# A nanobody against a Rieske domain: covering a partly polar sheet edge

The target is a Rieske domain-containing protein from Sphingomonadales, and its site poses a mixed chemical problem. Nonpolar side chains on short strands lie among lysines, glutamines and exposed backbone, so a binder has to cover the greasy surface without leaving the polar groups unpartnered. All structures and binding effects here are predictions, not measurements, and could be wrong.

Target sequence: MSDWVAAAPLDQLQRKKKLVVQVNGEDVLVCLFEGEVYAMADLCVHKHKRLSKGLIFQGKMICPGHQWAFDLKTGWEQQWSRCQPVYDTRVVDGTVEIFPVPRIIDSNPEGCAVQVG

Starting nanobody (VHH): QVQLVESGGGLVQTGDSLRLSCAASGRTASIVAMGWFRQAPGKERELVAAILVLTGIQYYADFAKGRFTISRDNAKNMLYLRMSSLKPEDTAVYYCAAIERIEDGDEVHYYEYWGQGTQVTVSS

Modelled complex:
Amino acid sequence: MSDWVAAAPLDQLQRKKKLVVQVNGEDVLVCLFEGEVYAMADLCVHKHKRLSKGLIFQGKMICPGHQWAFDLKTGWEQQWSRCQPVYDTRVVDGTVEIFPVPRIIDSNPEGCAVQVG
Amino acid sequence: QVQLVESGGGLVQTGDSLRLSCAASGRTASIVAMGWFRQAPGKERELVAAILVLTGIQYYADFAKGRFTISRDNAKNMLYLRMSSLKPEDTAVYYCAAIERIEDGDEVHYYEYWGQGTQVTVSS
Repeated sequence: MSDWVAAAPLDQLQRKKKLVVQVNGEDVLVCLFEGEVYAMADLCVHKHKRLSKGLIFQGKMICPGHQWAFDLKTGWEQQWSRCQPVYDTRVVDGTVEIFPVPRIIDSNPEGCAVQVG
Repeated sequence: QVQLVESGGGLVQTGDSLRLSCAASGRTASIVAMGWFRQAPGKERELVAAILVLTGIQYYADFAKGRFTISRDNAKNMLYLRMSSLKPEDTAVYYCAAIERIEDGDEVHYYEYWGQGTQVTVSS
């Protein structure tokens, strides 16, 4: 049974905008955009470049390699119908927490899939 | 450094069209995104449209969809905004902006550059 894990202080995320934390042995990018916290796998599904080295732009996480643009909420990459895994987040007592199993996964060639239970 | 110079603003009437231009110079090879922003007196600066340099993917604010078109000439390092069906509420100073990505060892830095702005005034 999985439980929420503490990832970072919210005030640290507010200052840095992007952080990489380890969740169940995986590097997870945690970021802040327009007051909302998002989390996704740090290794880009395309060529494994680090999304943490990329740019948050217009609700997307832009990979620094080939500018694949992953929707922060859904992980959807429209050009190639691929999906970056997305984790649920919450804030409890000034701490950002992550649910350690991705809610959304890449289901190539179908794109984004919600992970069942 | 990157320098951005806007041109093409002016006074026009409701319903008119206008094309803004932005010339980028300096260290332009590291630019990864460009865009147009606007600011009316007493209001916060807001996105109008943006474009990713490598892929050409375009983003538009809701008020711009269907009326404004962003484009970029890579060879000339020019960014354009074609505005049609202009309304008095489009009156603002329009700014060109660019985002540069620089790698320094293991670190990556993003720098924002802004032009001086060009005034667009739409009379009723």

Numbering is sequential along each chain and follows no antibody scheme. In the starting model, the binder's CDR1 and CDR2 loops meet target Phe57, Ile62 and Gln67, framework Leu47 touches target Gln58, and CDR3 lies along target Lys53, Gly54 and Leu55. Every substitution is in the binder, and each step is made on the incumbent, the best design so far.

## CDR3 at the target's helix and CDR2 on its strands

Step 1 evaluates p.Asp106Phe, and the result is predicted to be a much looser binder than the incumbent. Binder Asp106, in CDR3, forms a backbone hydrogen bond with target Lys53. With phenylalanine there, the complex cannot be modelled reliably. A large hydrophobic ring may be a poor replacement for an acid beside a lysine, or it may change the loop's shape.

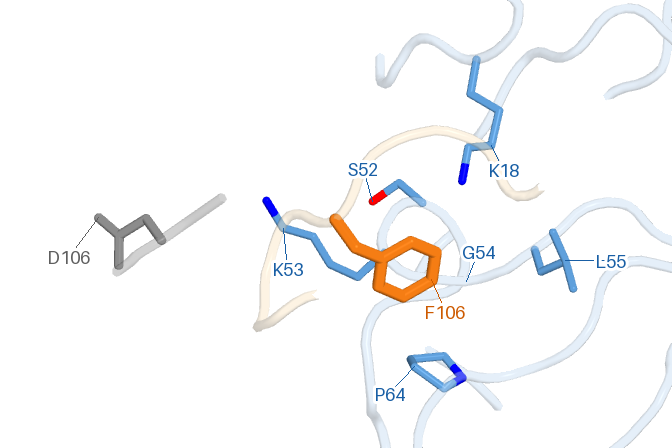
The p.Asp106Phe variant laid onto the earlier design's pose near target Lys53, Gly54 and Leu55, with the old side chain gray, the new one orange and target residues blue. The close-ups each come from a single predicted structure, whose polar contacts are dashed; the description keeps to bonds found in a majority of the models.

Following p.Tyr59Phe + p.Asp106Glu in step 2, the target is predicted to be bound better, and the variant becomes the incumbent. Binder Phe59, in CDR2, keeps the tyrosine's contacts with target Phe57, Gln58 and Lys60, and binder Glu106 keeps the backbone bond to target Lys53. Binder Leu52 slips off target Phe57. One substitution removes a hydroxyl and the other lengthens an acid, but this step cannot apportion the credit.

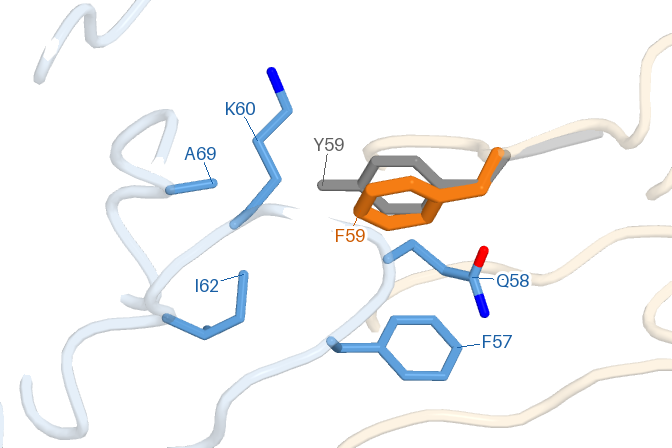
Close-up of p.Tyr59Phe with target Phe57, Gln58 and Lys60.

## CDR1 and CDR2 around target Gln67

In step 3, p.Val32Leu is predicted to be strongly detrimental to binding. The backbone of this CDR1 residue still hydrogen-bonds to target Gln67, and binder Arg101 gains contact with target Pro64. These contacts do not explain the loss. Valine's compact shape may matter for how the loop sits.

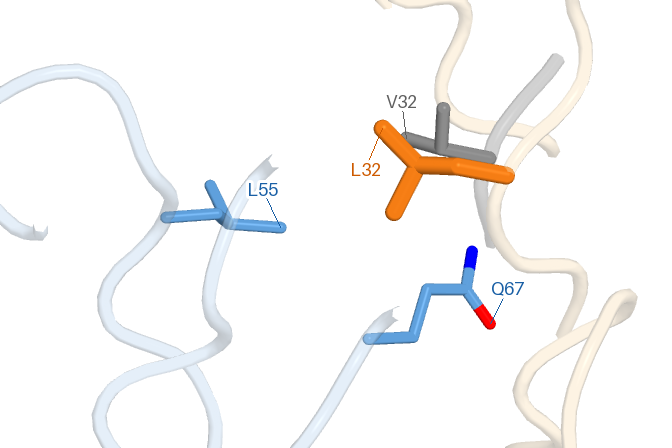
Close-up of p.Val32Leu with target Leu55 and Gln67.

Given p.Leu52Thr + p.Arg101Leu in step 4, the variant is expected to fall far short of the incumbent. Binder Leu52 rests against target Ile62 and Gln67, while Arg101, in CDR3, donates a hydrogen bond to the backbone of target Lys53. The variant yields no trustworthy arrangement. Threonine offers less nonpolar surface and leucine has no side-chain donor, so either could be responsible.

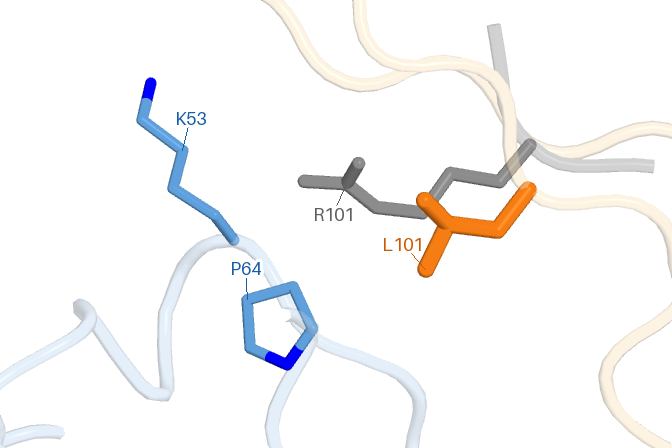
Close-up of p.Arg101Leu with target Lys53 and Pro64.

## The surface at target Phe57, Gln58 and Lys60

Following p.Phe59Leu in step 5, the binder is predicted to hold the target less tightly. Leucine still reaches target Phe57 and Lys60 but misses Gln58, and binder Thr55 loses a backbone hydrogen bond to target Gln67. Hydrophobicity alone seems insufficient here, since the flat ring spans surface that leucine leaves uncovered.

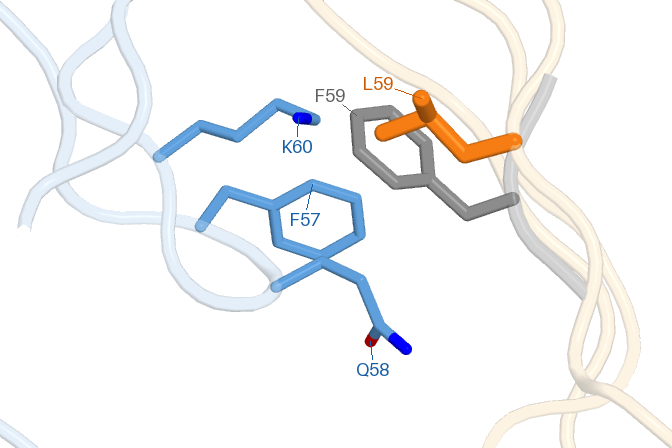
Close-up of p.Phe59Leu with target Phe57, Gln58 and Lys60.

Step 6 tests p.Phe59Gly, and the computed call is unfavorable. Glycine only grazes target Phe57 and Gln58. Binder Leu52 regains target Phe57, but binder Leu47, Ile57 and Ile99 lose their contacts with target Gln58, Gln79 and Leu55, respectively. The spread of these losses suggests that the ring also helps seat the whole binding face.

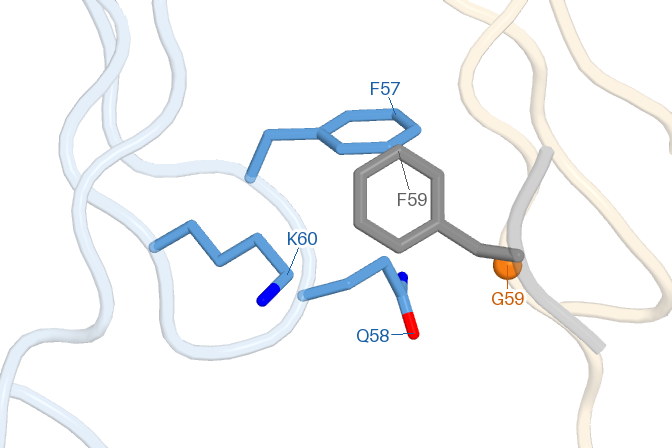
Close-up of p.Phe59Gly with target Phe57, Gln58 and Lys60.

## Loop contacts with target His66 and Lys53

Step 7 evaluates p.Leu54Gly + p.Glu106Gly, and the result is predicted to be a far looser binder. In the incumbent, binder Leu54 lies against target His66 and Gln67 and bonds to Gln67 through its backbone, while Glu106 makes its backbone bond to target Lys53. No dependable complex emerges for the variant. Glycine retains the backbone groups but removes the side chain and adds flexibility, which could unsettle either loop.

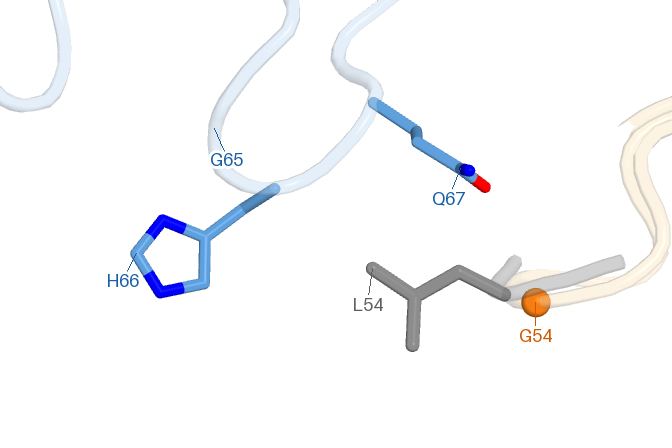
Close-up of p.Leu54Gly with target Gly65, His66 and Gln67.

Following p.Val108Asn + p.Tyr110Ile in step 8, the target is expected to be bound worse than by the incumbent. Binder Asn108 keeps valine's contact with target Lys53 and adds a hydrogen bond to its backbone, and binder Arg101 gains target Pro64. However, binder Tyr110 covers target Gly54 and Leu55 and hydrogen-bonds to the backbone of Lys53 and Gly54, whereas Ile110 merely brushes Gly54. Losing the tyrosine is the likelier cause, although neither substitution is tested alone.

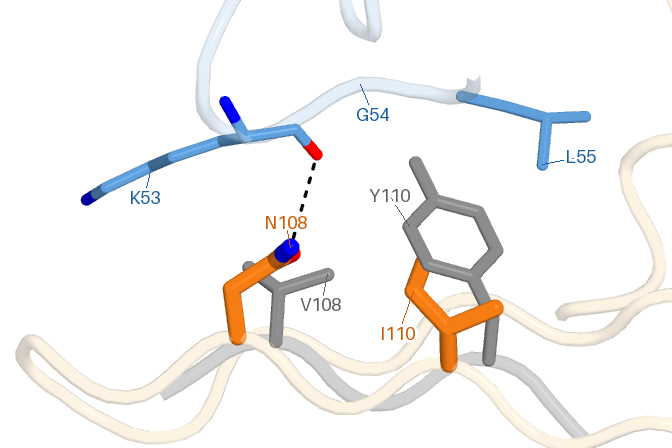
Close-up of p.Val108Asn + p.Tyr110Ile with target Lys53, Gly54 and Leu55.

## Side-chain shape along the target's strands

In step 9, p.Leu52Met is predicted to be detrimental to binding. Methionine keeps target Gln67 but trades Ile62 for Phe57. A branched nonpolar side chain may fit against target Ile62 better than a long, flexible one does.

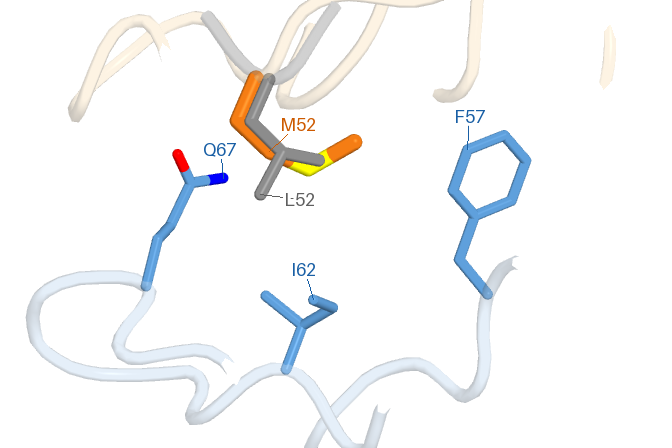
Close-up of p.Leu52Met with target Phe57, Ile62 and Gln67.

Given p.Val32Ala in step 10, the variant is expected to fall short of the incumbent. The backbone bond to target Gln67 survives, but binder Arg101 loses its hydrogen bond to the target Lys53 backbone. With both a larger and a smaller residue faring worse, valine probably supplies the right volume to support the surrounding loops.

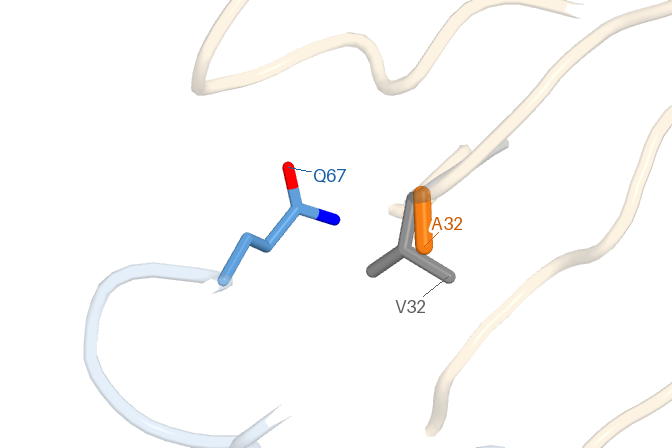
Close-up of p.Val32Ala with target Gln67.

Following p.Phe59Tyr in step 11, the binder is predicted to bind less tightly. The ring still meets target Phe57, Gln58 and Lys60, but binder Thr55 loses its backbone bond to target Gln67. This reversion keeps Glu106, so it isolates the hydroxyl and shows that Phe59 is preferred in this background. The hydroxyl may be awkward to accommodate and so shift CDR2.

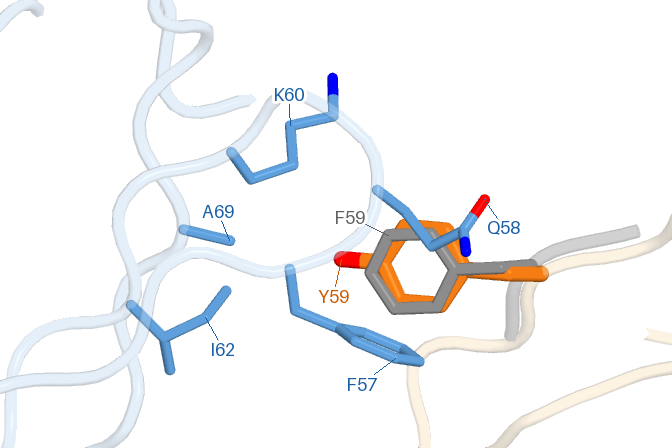
Close-up of p.Phe59Tyr with target Phe57, Gln58, Lys60 and Ile62.

## Aliphatic contacts at target Gln79 and Phe57

Step 12 tests p.Ile57Leu, and the computed call is favorable, making this variant the incumbent. Either side chain at this CDR2 position touches target Gln79, so the contacts do not account for the gain. Moving the branch farther from the backbone may let leucine lie more comfortably against the glutamine.

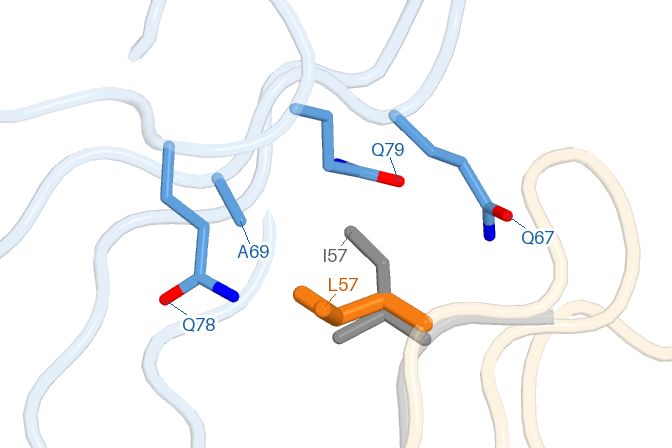
Close-up of p.Ile57Leu with target Gln67, Ala69, Gln78 and Gln79.

Step 13 evaluates p.Ala33Val, and the result is predicted to be a tighter binder, which is carried forward. Binder Ala33, in CDR1, touches target Phe57 in the starting model but has no consistent contact by this stage. Valine reaches that ring, and binder Leu57 extends its contact to target Gln78. The added methyl groups plausibly fill a nonpolar gap.

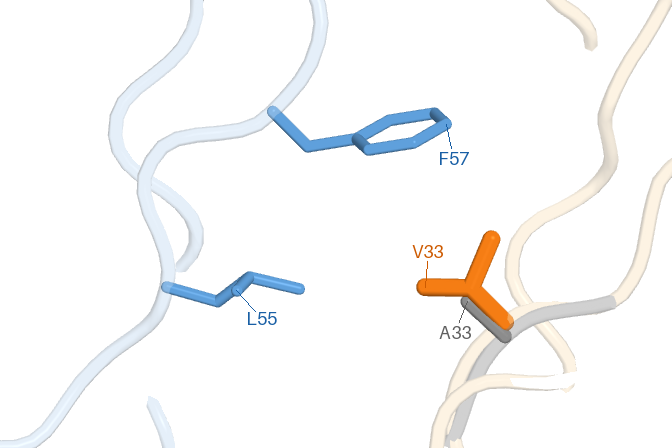
Close-up of p.Ala33Val with target Leu55 and Phe57.

## Around target Ile62 and Leu55

Following p.Leu52Ile + p.Arg101Leu in step 14, the target is predicted to be bound about as well as by the incumbent, which stays. Binder Ile52 preserves the contacts with target Ile62 and Gln67. Arg101 by now only skims target Lys53 and Pro64, and its replacement leans on target Gly54.

Elsewhere, binder Glu106 gains a salt bridge with target Lys53, and Tyr110 a hydrogen bond to target Lys18. Binder Val32 swaps its backbone bond to target Gln67 for a packing contact, while Thr55 and Leu57 leave target Gln79. The tolerance of Leu101 points to Thr52 as the problem in step 4, though the backgrounds differ.

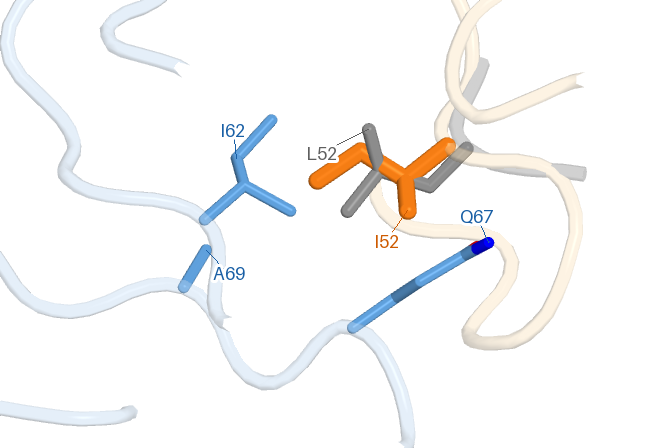
Close-up of p.Leu52Ile with target Ile62, Gln67 and Ala69.

In step 15, p.Val33Ile + p.Val53Ser is predicted to be neutral for binding and is not kept. Binder Ile33 touches target Leu55 as well as Phe57. Binder Ser53 retains valine's backbone bond to target Gln67 and adds one from its side chain, and binder Thr55 also gains a backbone bond there. The extra bonds may only repay the cost of displacing water, or the substitutions may offset each other.

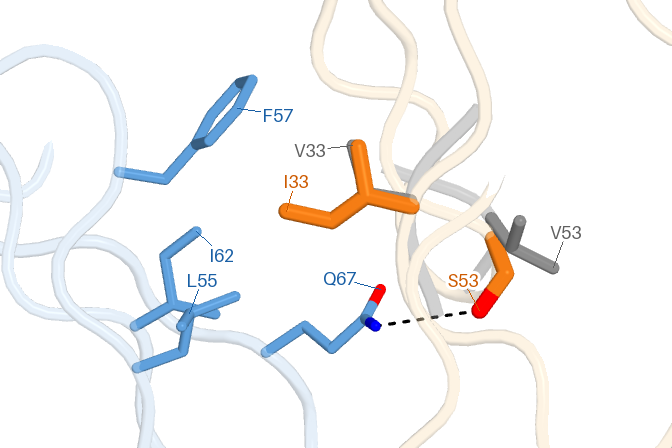
Close-up of p.Val33Ile + p.Val53Ser with target Leu55, Phe57, Ile62 and Gln67.

Given p.Ile99Leu in step 16, the variant is expected to roughly equal the incumbent, which remains in place. This CDR3 residue keeps target Leu55 but loses Phe57. Binder Tyr110 also gives up its bond to the target Lys53 backbone and its packing against Gly54. Why these losses cost so little is unclear.

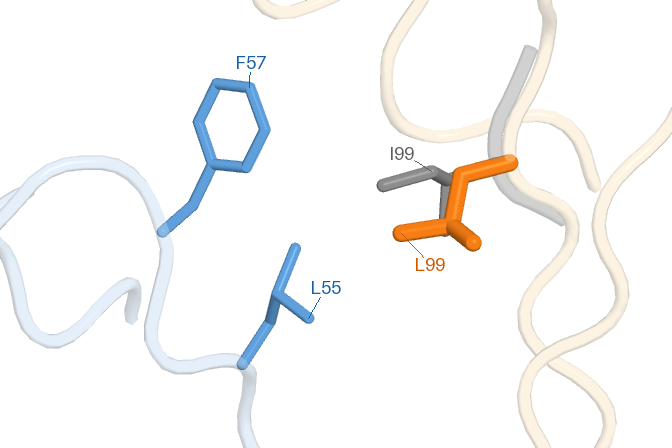
Close-up of p.Ile99Leu with target Leu55 and Phe57.

## The rim at target Pro64 and the CDR1 and CDR2 face

Following p.Arg101Tyr in step 17, the binder is predicted to bind about as tightly, so the incumbent is unchanged. Tyrosine settles against target Pro64, which arginine scarcely reaches, and binder Glu106 again forms a salt bridge with target Lys53. That bridge appears here and in step 14 without a net gain, perhaps because water competes for both charges.

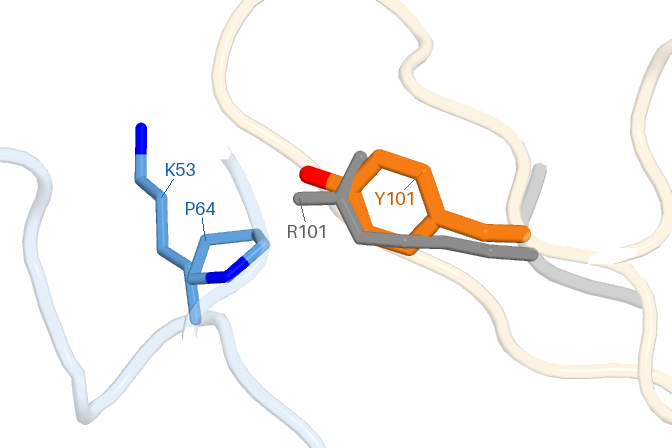
Close-up of p.Arg101Tyr with target Lys53 and Pro64.

Step 18 tests p.Val32Ile + p.Phe59Tyr, and the computed call is strongly unfavorable. Binder Ile32 keeps the backbone bond to target Gln67, and Tyr59 keeps target Phe57, Gln58 and Lys60, but binder Leu57 loses target Gln78. That small change hardly explains so large a drop. Tyr59 alone is unfavorable in step 11, and extra bulk at position 32 may compound it.

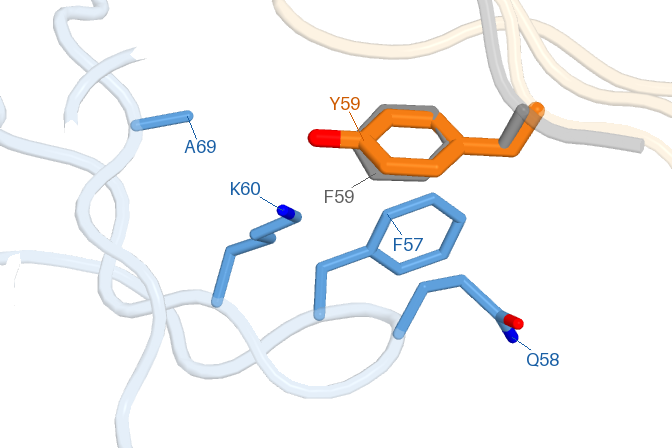
Close-up of p.Phe59Tyr with target Phe57, Gln58 and Lys60.

## What the target wants from a binder

The best design overall comes from step 13 and carries p.Ala33Val + p.Ile57Leu + p.Tyr59Phe + p.Asp106Glu. It is predicted to bind far better than the starting nanobody, with a confidently modelled interface.

Final sequence: QVQLVESGGGLVQTGDSLRLSCAASGRTASIVVMGWFRQAPGKERELVAAILVLTGLQFYADFAKGRFTISRDNAKNMLYLRMSSLKPEDTAVYYCAAIERIEDGEEVHYYEYWGQGTQVTVSS

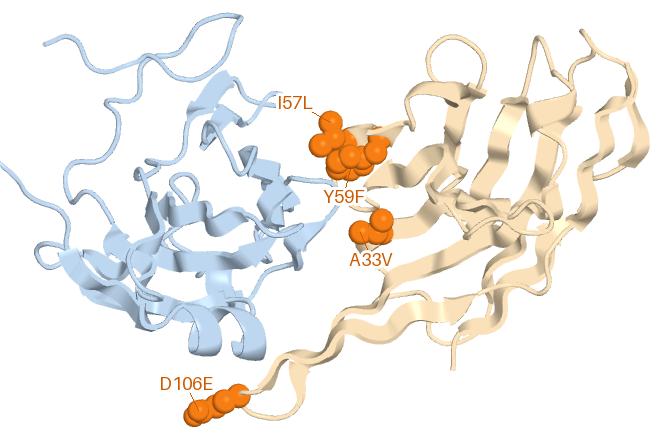
The whole final complex, with the target pale blue, the binder pale orange and side chains that differ from the start shown as orange spheres.

The predictions favor close nonpolar cover of target Phe57 and its neighbors. In the binder, that means phenylalanine at 59, valine or possibly isoleucine at 33, and isoleucine or leucine at 99. They also favor a branched nonpolar side chain at binder position 52 against target Ile62, and leucine at 57 against target Gln78 and Gln79.

On the polar side, the favored design holds target Gln67 through the backbones of binder Val32, Val53 and Leu54, and keeps binder Tyr110 along target Lys53 to Leu55. An acid at binder position 106 appears suitable, while 101 tolerates varied side chains in the later designs.

The predictions argue against resizing binder Val32, shrinking Phe59 or restoring its hydroxyl, and placing methionine at 52 or phenylalanine at 106. Threonine at 52, glycine at 54 or 106, and isoleucine at 110 are suspect, though seen only in pairs. Here, added hydrogen bonds and salt bridges bring no predicted gain that can be assigned to them, while small changes in nonpolar shape do.